The target is a bacterial VRR-NUC domain-containing protein.

Target sequence: MTPEGKVKKQVKKILDDIGAYHFSPMTAGFGRSGVPDIIACVKGKFIGIECKAGKNEPTLLQKHNMKLINQSGGLSIVVNESNIEALLTLVKEI

Starting minibinder sequence: GSKSKSSDDDDDDEDISKFSKEELEELVEANKIIYEAAKAHAKAAKEKVKKKKNGKGAKKKLEKVKKDAKKMIETTKANYERSEALVKKVS

The predicted pose of the binder on its target:
């Protein structure tokens, strides 16, 4: 399992534990479209979650898509091993 | 015309114009997926509120979810359509 896959699994567990609807958007087999790894619905909020390993940064496309999600009334967040606790806080505070 | 060329105007939508044709095609795919996700999210959000519709304020809560979902769908649809138009323009 890749390090990013481990982060994604942890995020999915958090979402499952709070009962949030979530899914991983299907890409056309490219995976480089910059779409968030997970889309979640928490208390009616559209949340895009990008899972990264370590200090890896979102790509330019990922950053652009996160900006569009924010501008559309959703939330976007980058999660890695060091800040996954912040996701817990975010979902409780909505 | 003017000063430092009009192309220097700071327009928030111009992030897309700095992408290569290949990157724009990837952006079109991403915007399509996000638009479809907004529709899936809207369905899930409405279903969750409908399951609670015997509670006080359920009708207002459903209307707020519908309004927020509509904005999300319309905005993401517009982003998708704009990105498609840009790819066609550079093709």
């Amino acid at each position: 399992m890749t390090p990013e896959g481990k982060v994604k699994k942890q995020v999915k567990k958090i979402l499952d534990d709070i009962g949030a609807y979530h899914f991983s958007p299907m890409t056309a087999g490219f995976g480089r479209s910059g779409v968030p790894d997970i889309i979640a619905c928490v208390k009616g909020k559209f949340i895009g979650i990008e899972c990264k390993a370590g200090k890896n940064e979102p790509t330019l496309l990922q950053k652009h898509n996160m900006k569009l999600i924010n501008q559309s009334g959703g939330l976007s967040i980058v999660v890695n091993e060091s800040n996954i606790e912040a996701l817990l806080t975010l979902v409780k505070e909505i | 015309g003017s000063k430092s060329k009009s192309s220097d105007d700071d327009d928030d939508d111009e992030d897309i114009s700095k992408f290569s044709k290949e990157e724009l095609e990837e952006l079109v795919e991403a915007n399509k997926i996000i638009y479809e996700a907004a529709k899936a999210h809207a369905k899930a959000a409405k279903e969750k509120v409908k399951k609670k519709k015997n509670g006080k304020g359920a009708k207002k809560k459903l209307e707020k979810v519908k309004k927020d979902a509509k904005k999300m769908i319309e905005t993401t649809k517009a982003n998708y359509e704009r990105s498609e138009a840009l790819v066609k323009k550079v093709s």

All structures and binding outcomes described here were predicted by a model, and none was measured.

## Mutant 1: I16Q

The I16Q mutation made the binder far less likely to bind, by the model. Ile16, in its first helix, had rested against the target's His64, and with glutamine there the binder could not be placed reliably. This contact probably needed a hydrophobic side chain. The starting design remained the parent sequence.

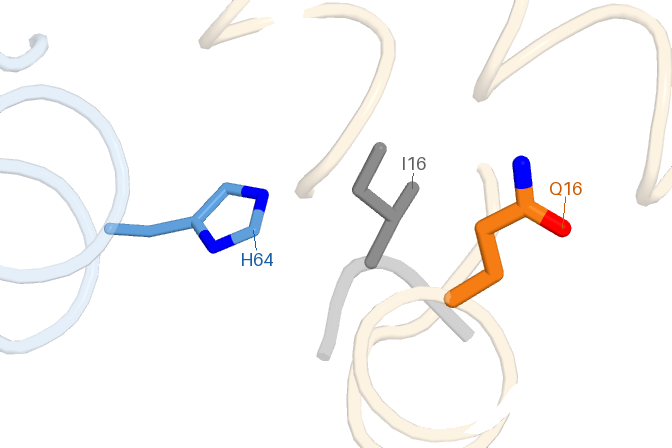
I16Q, with the old side chain in gray, the new one in orange and the target's His64 in blue. Each close-up shows one of several predicted models, with close polar atoms joined by dashes; a bond that most other predictions lack is treated as absent in the text.

## Mutant 2: H41Y and M72V

With H41Y and M72V together, predicted binding became much less likely. The binder's His41 had touched target residues Cys41, Lys45 and Phe46 and hydrogen-bonded to the backbone of Gly44 and Phe46. Its Met72 had lain against the target's Phe46 and Ser72. No dependable complex emerged, and the two effects could not be separated.

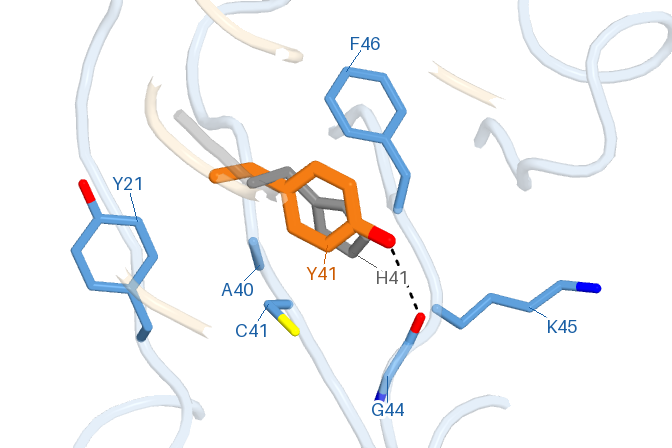
H41Y among target residues including Cys41, Gly44, Lys45 and Phe46.

## Mutant 3: E29I

The model judged the E29I mutant more likely to bind. Glu29, in the binder's second helix, had hydrogen-bonded to the backbone of the target's Ala28, whereas isoleucine settled against target residues Phe30 and Ser33. Covering an aromatic ring with a nonpolar side chain was apparently worth more than the lost bond. This mutant became the parent sequence.

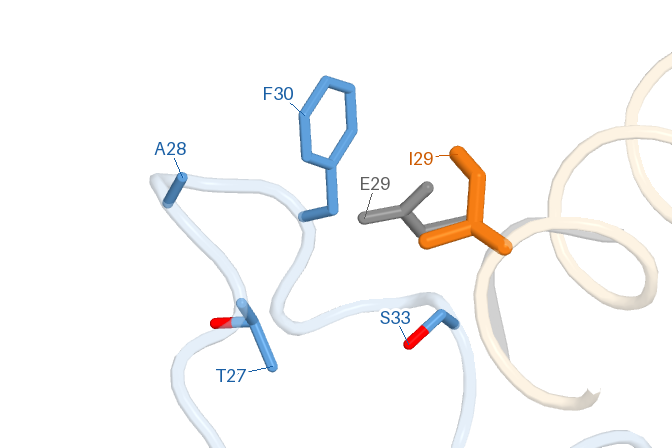
E29I with the target's Thr27, Ala28, Phe30 and Ser33.

## Mutant 4: A30D

A30D left the design far less likely to bind in the model. The binder's Ala30 had sat against the target's Ser33, and the mutant found no convincing position. Aspartate may have been too large or too polar for a space that suited a methyl group.

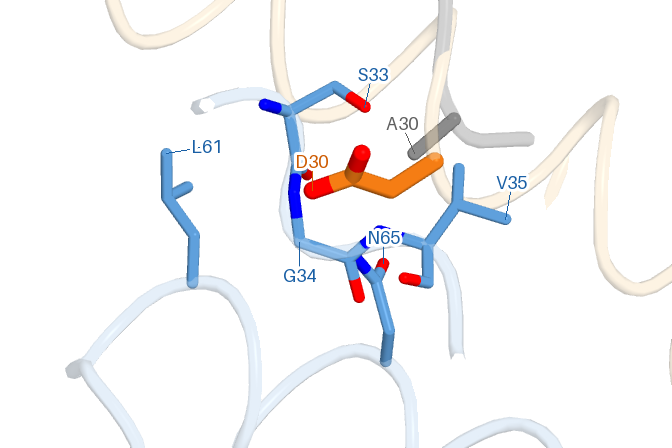
A30D overlaid on the parent's pose, near the target's Ser33, Gly34 and Val35.

## Mutant 5: A38V and N79T

Combining A38V with N79T sharply lowered the modelled likelihood of binding. The binder's Ala38 had only grazed the target's Phe46, while its Asn79, in the third helix, had leaned on the target's Leu68. Both replacements branch close to the backbone, which helices tend to disfavor, but without a reliable structure the cause stayed open.

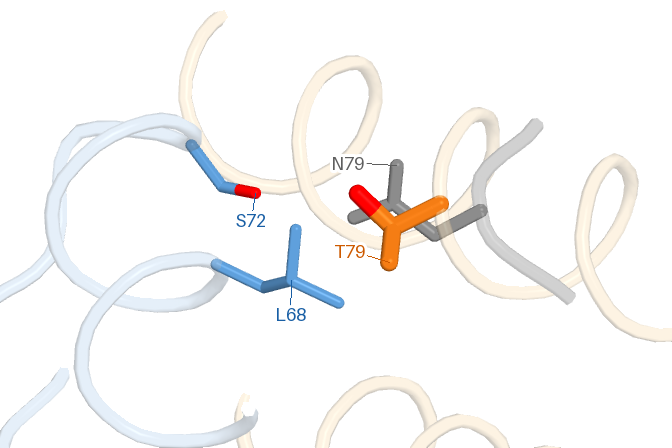
N79T overlaid on the parent's pose, beside the target's Leu68 and Ser72.

## Mutant 6: A37Y

By the model, the A37Y mutant was much less likely to bind. Alanine had nestled among the target's Phe23, Ile39 and Phe46, and tyrosine kept the first two but exchanged Phe46 for Pro25. Elsewhere, binder Ile34 gained target Pro36, but binder Glu26 lost target Ser33, and binder His41 lost its bond to the target's Gly44 backbone. The bulky ring seems to have shifted the second helix out of its fit.

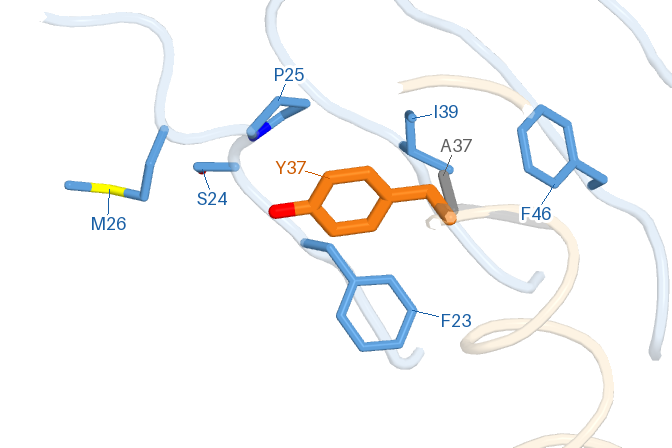
A37Y with target residues including Phe23, Pro25, Ile39 and Phe46.

## Mutant 7: A38G and K48P

A38G with K48P left the predicted chance of binding about the same. Glycine, like alanine, just brushed the target's Phe46, and proline gave up Lys48's hydrogen bond to the target's Gly19 backbone. Binder Ala44 gained target Cys41, while binder His41 lost its bond to the target's Lys45 backbone. Those two bonds therefore looked dispensable, although compensation was possible. Neither mutation was kept.

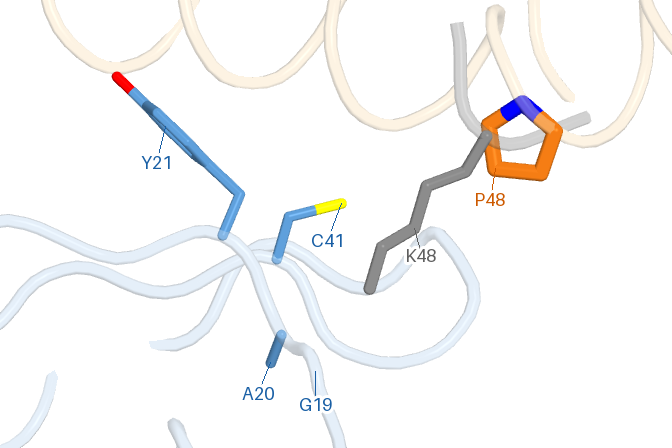
K48P near the target's Gly19, Ala20, Tyr21 and Cys41.

## Mutant 8: D15F and I29S

The mutant carrying D15F and I29S was far less likely to bind, according to the model, and its placement was uncertain. It removed both the salt bridge from binder Asp15 to target Lys67 and the isoleucine that had covered target Phe30 and Ser33. Either loss could have been responsible.

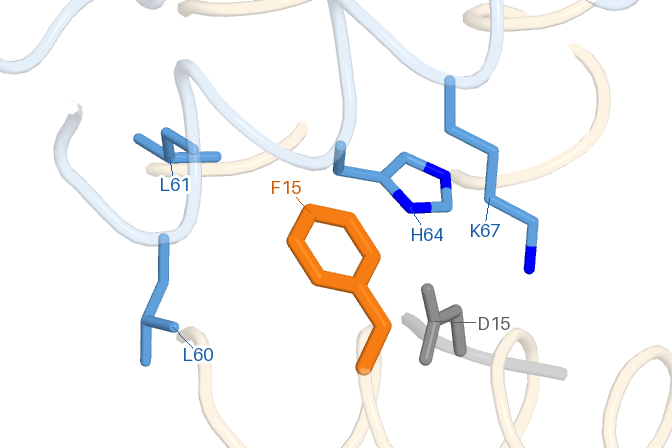
D15F with the target's Leu60, Leu61, His64 and Lys67.

## Mutant 9: I33M and H41Y

Pairing I33M with H41Y made binding much less likely in the prediction. The binder's Ile33 had fitted against the target's Pro25, Thr27 and Val35, and its His41 had bonded to the target backbone from Gly44 to Phe46. As in mutant 2, no trustworthy complex formed. That cast suspicion on the larger tyrosine ring, though H41Y had not been tested alone.

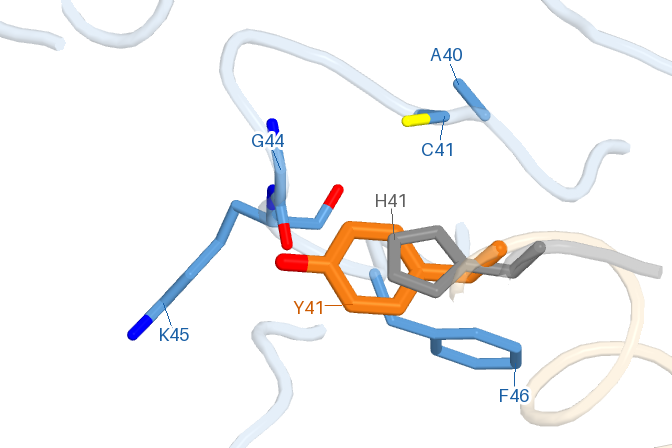
H41Y overlaid on the parent's pose, by the target's Cys41, Gly44, Lys45 and Phe46.

## Mutant 10: E26Q and T75N

Together, E26Q and T75N raised the computed likelihood of binding. Binder Gln26 kept the target's Arg32 and Ser33, let go of Leu61 and added a hydrogen bond to the Ser33 backbone. Binder Asn75 stayed against target Ser72 and bonded to its backbone, while binder Met72 gained target Gly73. Amides can both donate and accept hydrogen bonds, which may have suited these backbone groups, but neither mutation could be credited alone. Both entered the parent sequence.

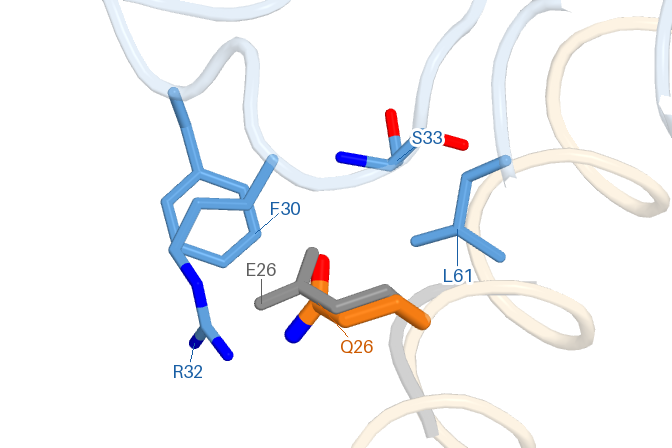
E26Q with the target's Phe30, Arg32, Ser33 and Leu61.

## Mutant 11: A30N and N79K

The model found A30N plus N79K far less likely to bind and gave it no clear placement. Binder Ala30 had touched target Ser33, and binder Asn79 had contacted target Leu68 and hydrogen-bonded to target Ser72. Crowding at position 30 would explain both neutral asparagine and the earlier aspartate, although the lysine may also have hurt.

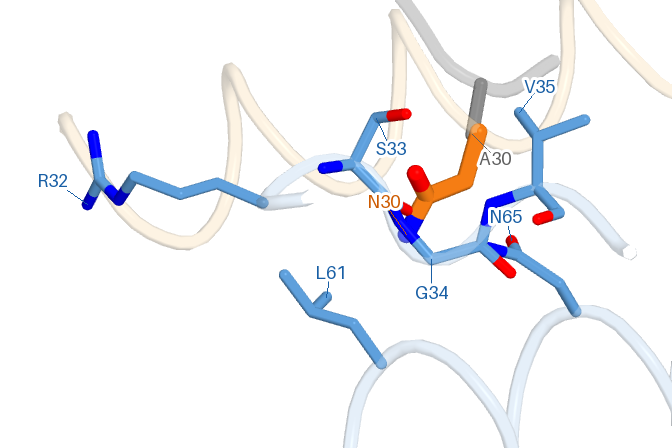
A30N overlaid on the parent's pose, near the target's Ser33, Val35 and Asn65.

## Mutant 12: A40I and M72V

With A40I and M72V, the design was more likely to bind, by the model. The binder's Ala40 had reached only target Phe23, and isoleucine added target Tyr21. The shorter Val72 kept the target's Phe46 and Gly73 but lost Ile69, Ser72 and Gly74. Binder Ile34 also gained target Phe46, and binder Ala37 lost target Ile39.

Broader coverage of aromatic rings plausibly helped, though neither mutation was isolated. Valine's acceptance here also pointed further toward H41Y as the trouble in mutant 2. A40I and M72V were carried forward.

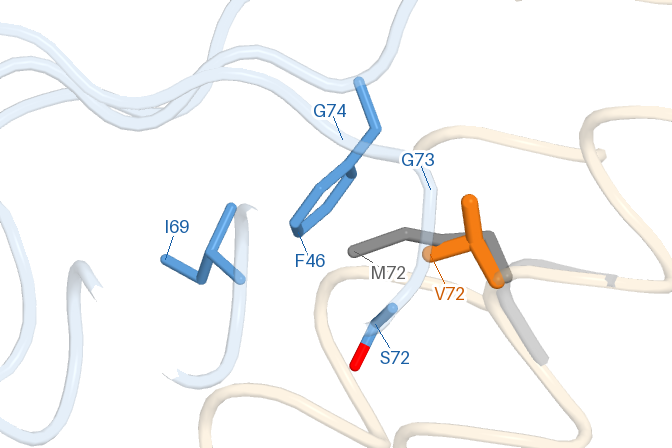
M72V with the target's Phe46, Ile69, Ser72, Gly73 and Gly74.

## Mutant 13: A30D

On the updated parent sequence, A30D again made modelled binding far less likely. Alanine had still rested on the target's Ser33, and aspartate again left the complex undefined. Gains elsewhere evidently could not offset it.

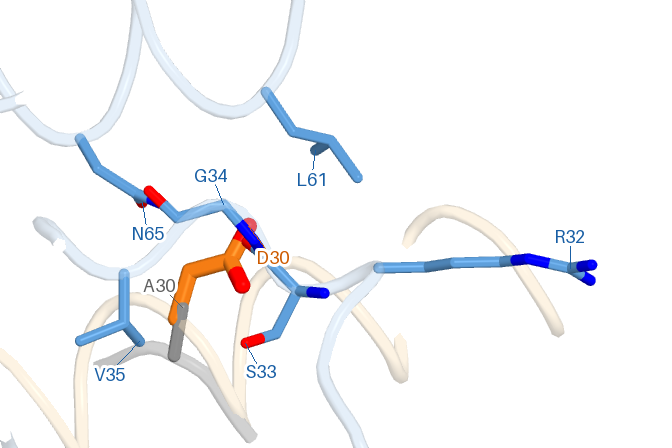
A30D overlaid on the parent's pose, beside the target's Arg32, Ser33 and Gly34.

## Mutant 14: D15E

The D15E mutant was predicted to be about as likely to bind as the parent sequence, and was not kept. Glutamate preserved the salt bridge to the target's Lys67, suggesting that this charge pair tolerated a longer side chain.

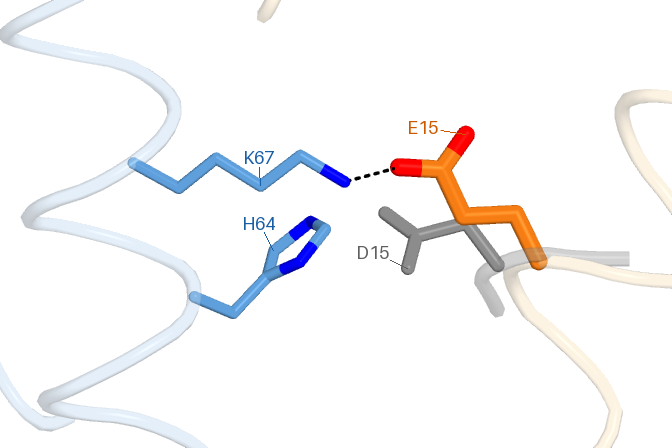
D15E with the target's His64 and Lys67.

## Mutant 15: D12N and K71R

D12N and K71R made little difference to the modelled chance of binding. Binder position 12 had no lasting target contact with either side chain. Arg71 skimmed the target's Ser72 and Gly73, as lysine had, along with target Gln71. Both positions appeared peripheral, and the parent sequence stood.

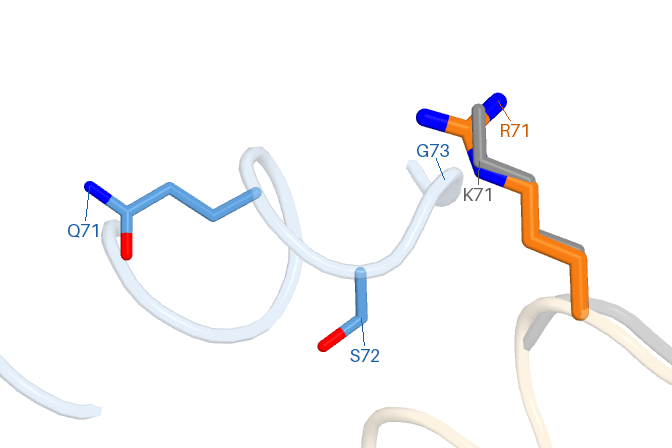
K71R near the target's Gln71, Ser72 and Gly73.

## Mutant 16: L27M

After L27M, binding was roughly as likely as before in the model. Leucine had touched the target's His64, and methionine reached both His64 and Leu61. Either hydrophobic side chain seemed adequate, and leucine stayed.

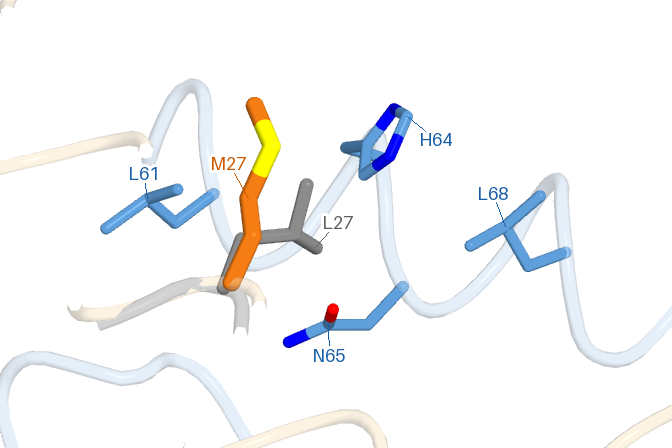
L27M with the target's Leu61, His64, Asn65 and Leu68.

## Mutant 17: A38L

A38L produced a design much less likely to bind, by the model. The binder's Ala38 had made only glancing contact with target Phe46, yet leucine left no credible complex. With glycine tolerated and valine part of an unfavorable pair, the likeliest reading was a lack of room.

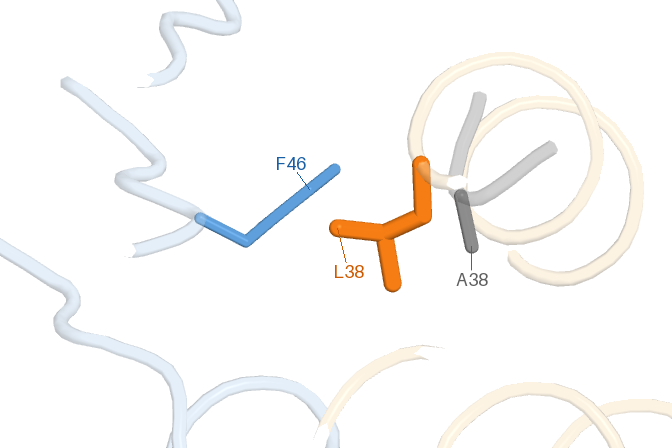
A38L beside the target's Phe46.

## Mutant 18: N31T

With N31T, the predicted likelihood of binding was essentially unchanged. Both side chains lightly touched the target's Asn65 and Leu68. Binder Ala38 gained firmer contact with target Phe46, to no evident benefit, and the mutation was not retained.

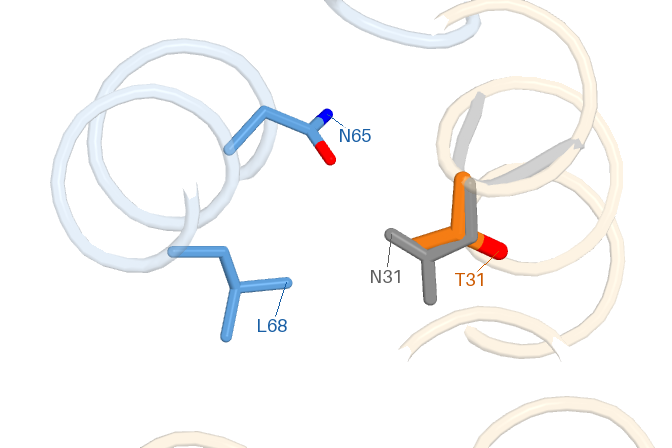
N31T with the target's Asn65 and Leu68.

## Mutant 19: A30D and D68R

A30D combined with D68R was far less likely to bind, in the model's estimate, and could not be positioned reliably. The binder's Asp68 had no persistent target contact, whereas its Ala30 had sat on target Ser33. Given its earlier effects alone, A30D probably accounted for the drop.

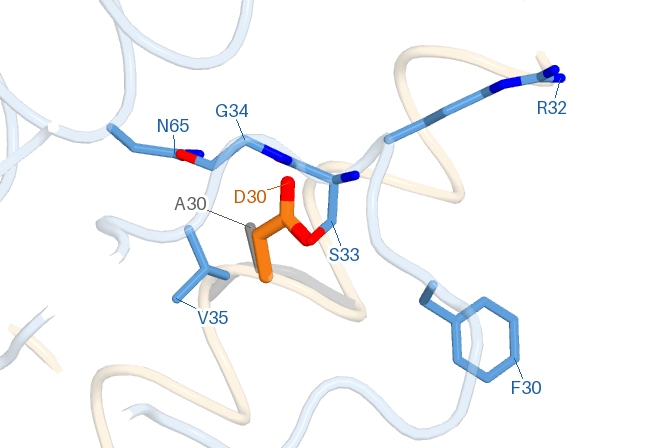
A30D overlaid on the parent's pose, among the target's Phe30, Arg32, Ser33 and Val35.

## The final design

The best design was mutant 12, carrying E26Q, E29I, A40I, M72V and T75N. By the model, it was far more likely to bind than the starting design, and its interface was predicted with confidence.

Final sequence: GSKSKSSDDDDDDEDISKFSKEELEQLVIANKIIYEAAKIHAKAAKEKVKKKKNGKGAKKKLEKVKKDAKKVIENTKANYERSEALVKKVS

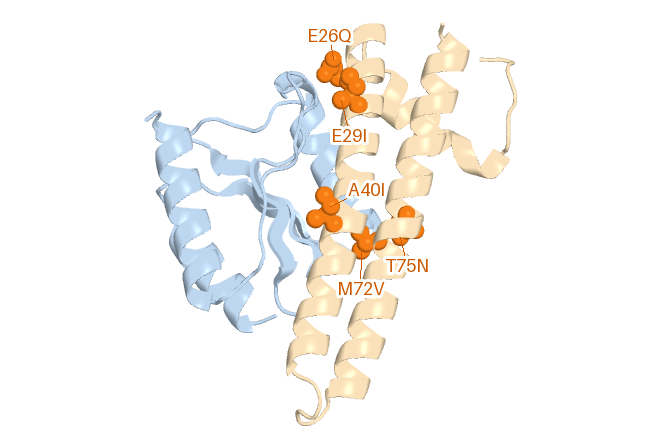
The final complex, with the target in pale blue, the binder in pale orange and side chains that differ from the start as orange spheres.

## What the predictions favor

The predictions favor a largely hydrophobic second helix as the core of the interface. In the final design, binder Ile29 covered target Phe30, and binder Ile33 met target Thr27 and Val35. The binder's Ile34, Ala37 and Ile40 lay across the target's aromatic Phe46, Phe23 and Tyr21. On the flanks, the model favors nonpolar residues at binder positions 16, 19 and 27, around target His64, and at position 72, against target Phe46.

The favored polar residues have specific partners. Binder Gln26, His41 and Asn75 bonded to the target backbone at Ser33, Gly44 to Phe46, and Ser72, respectively, and either acidic residue at binder position 15 paired with target Lys67.

The predictions argue for keeping binder positions 30, 37 and 38 small, and for avoiding glutamine at 16. Replacing the binder's His41 or Asn79 also looks risky, although that evidence came only from double mutants.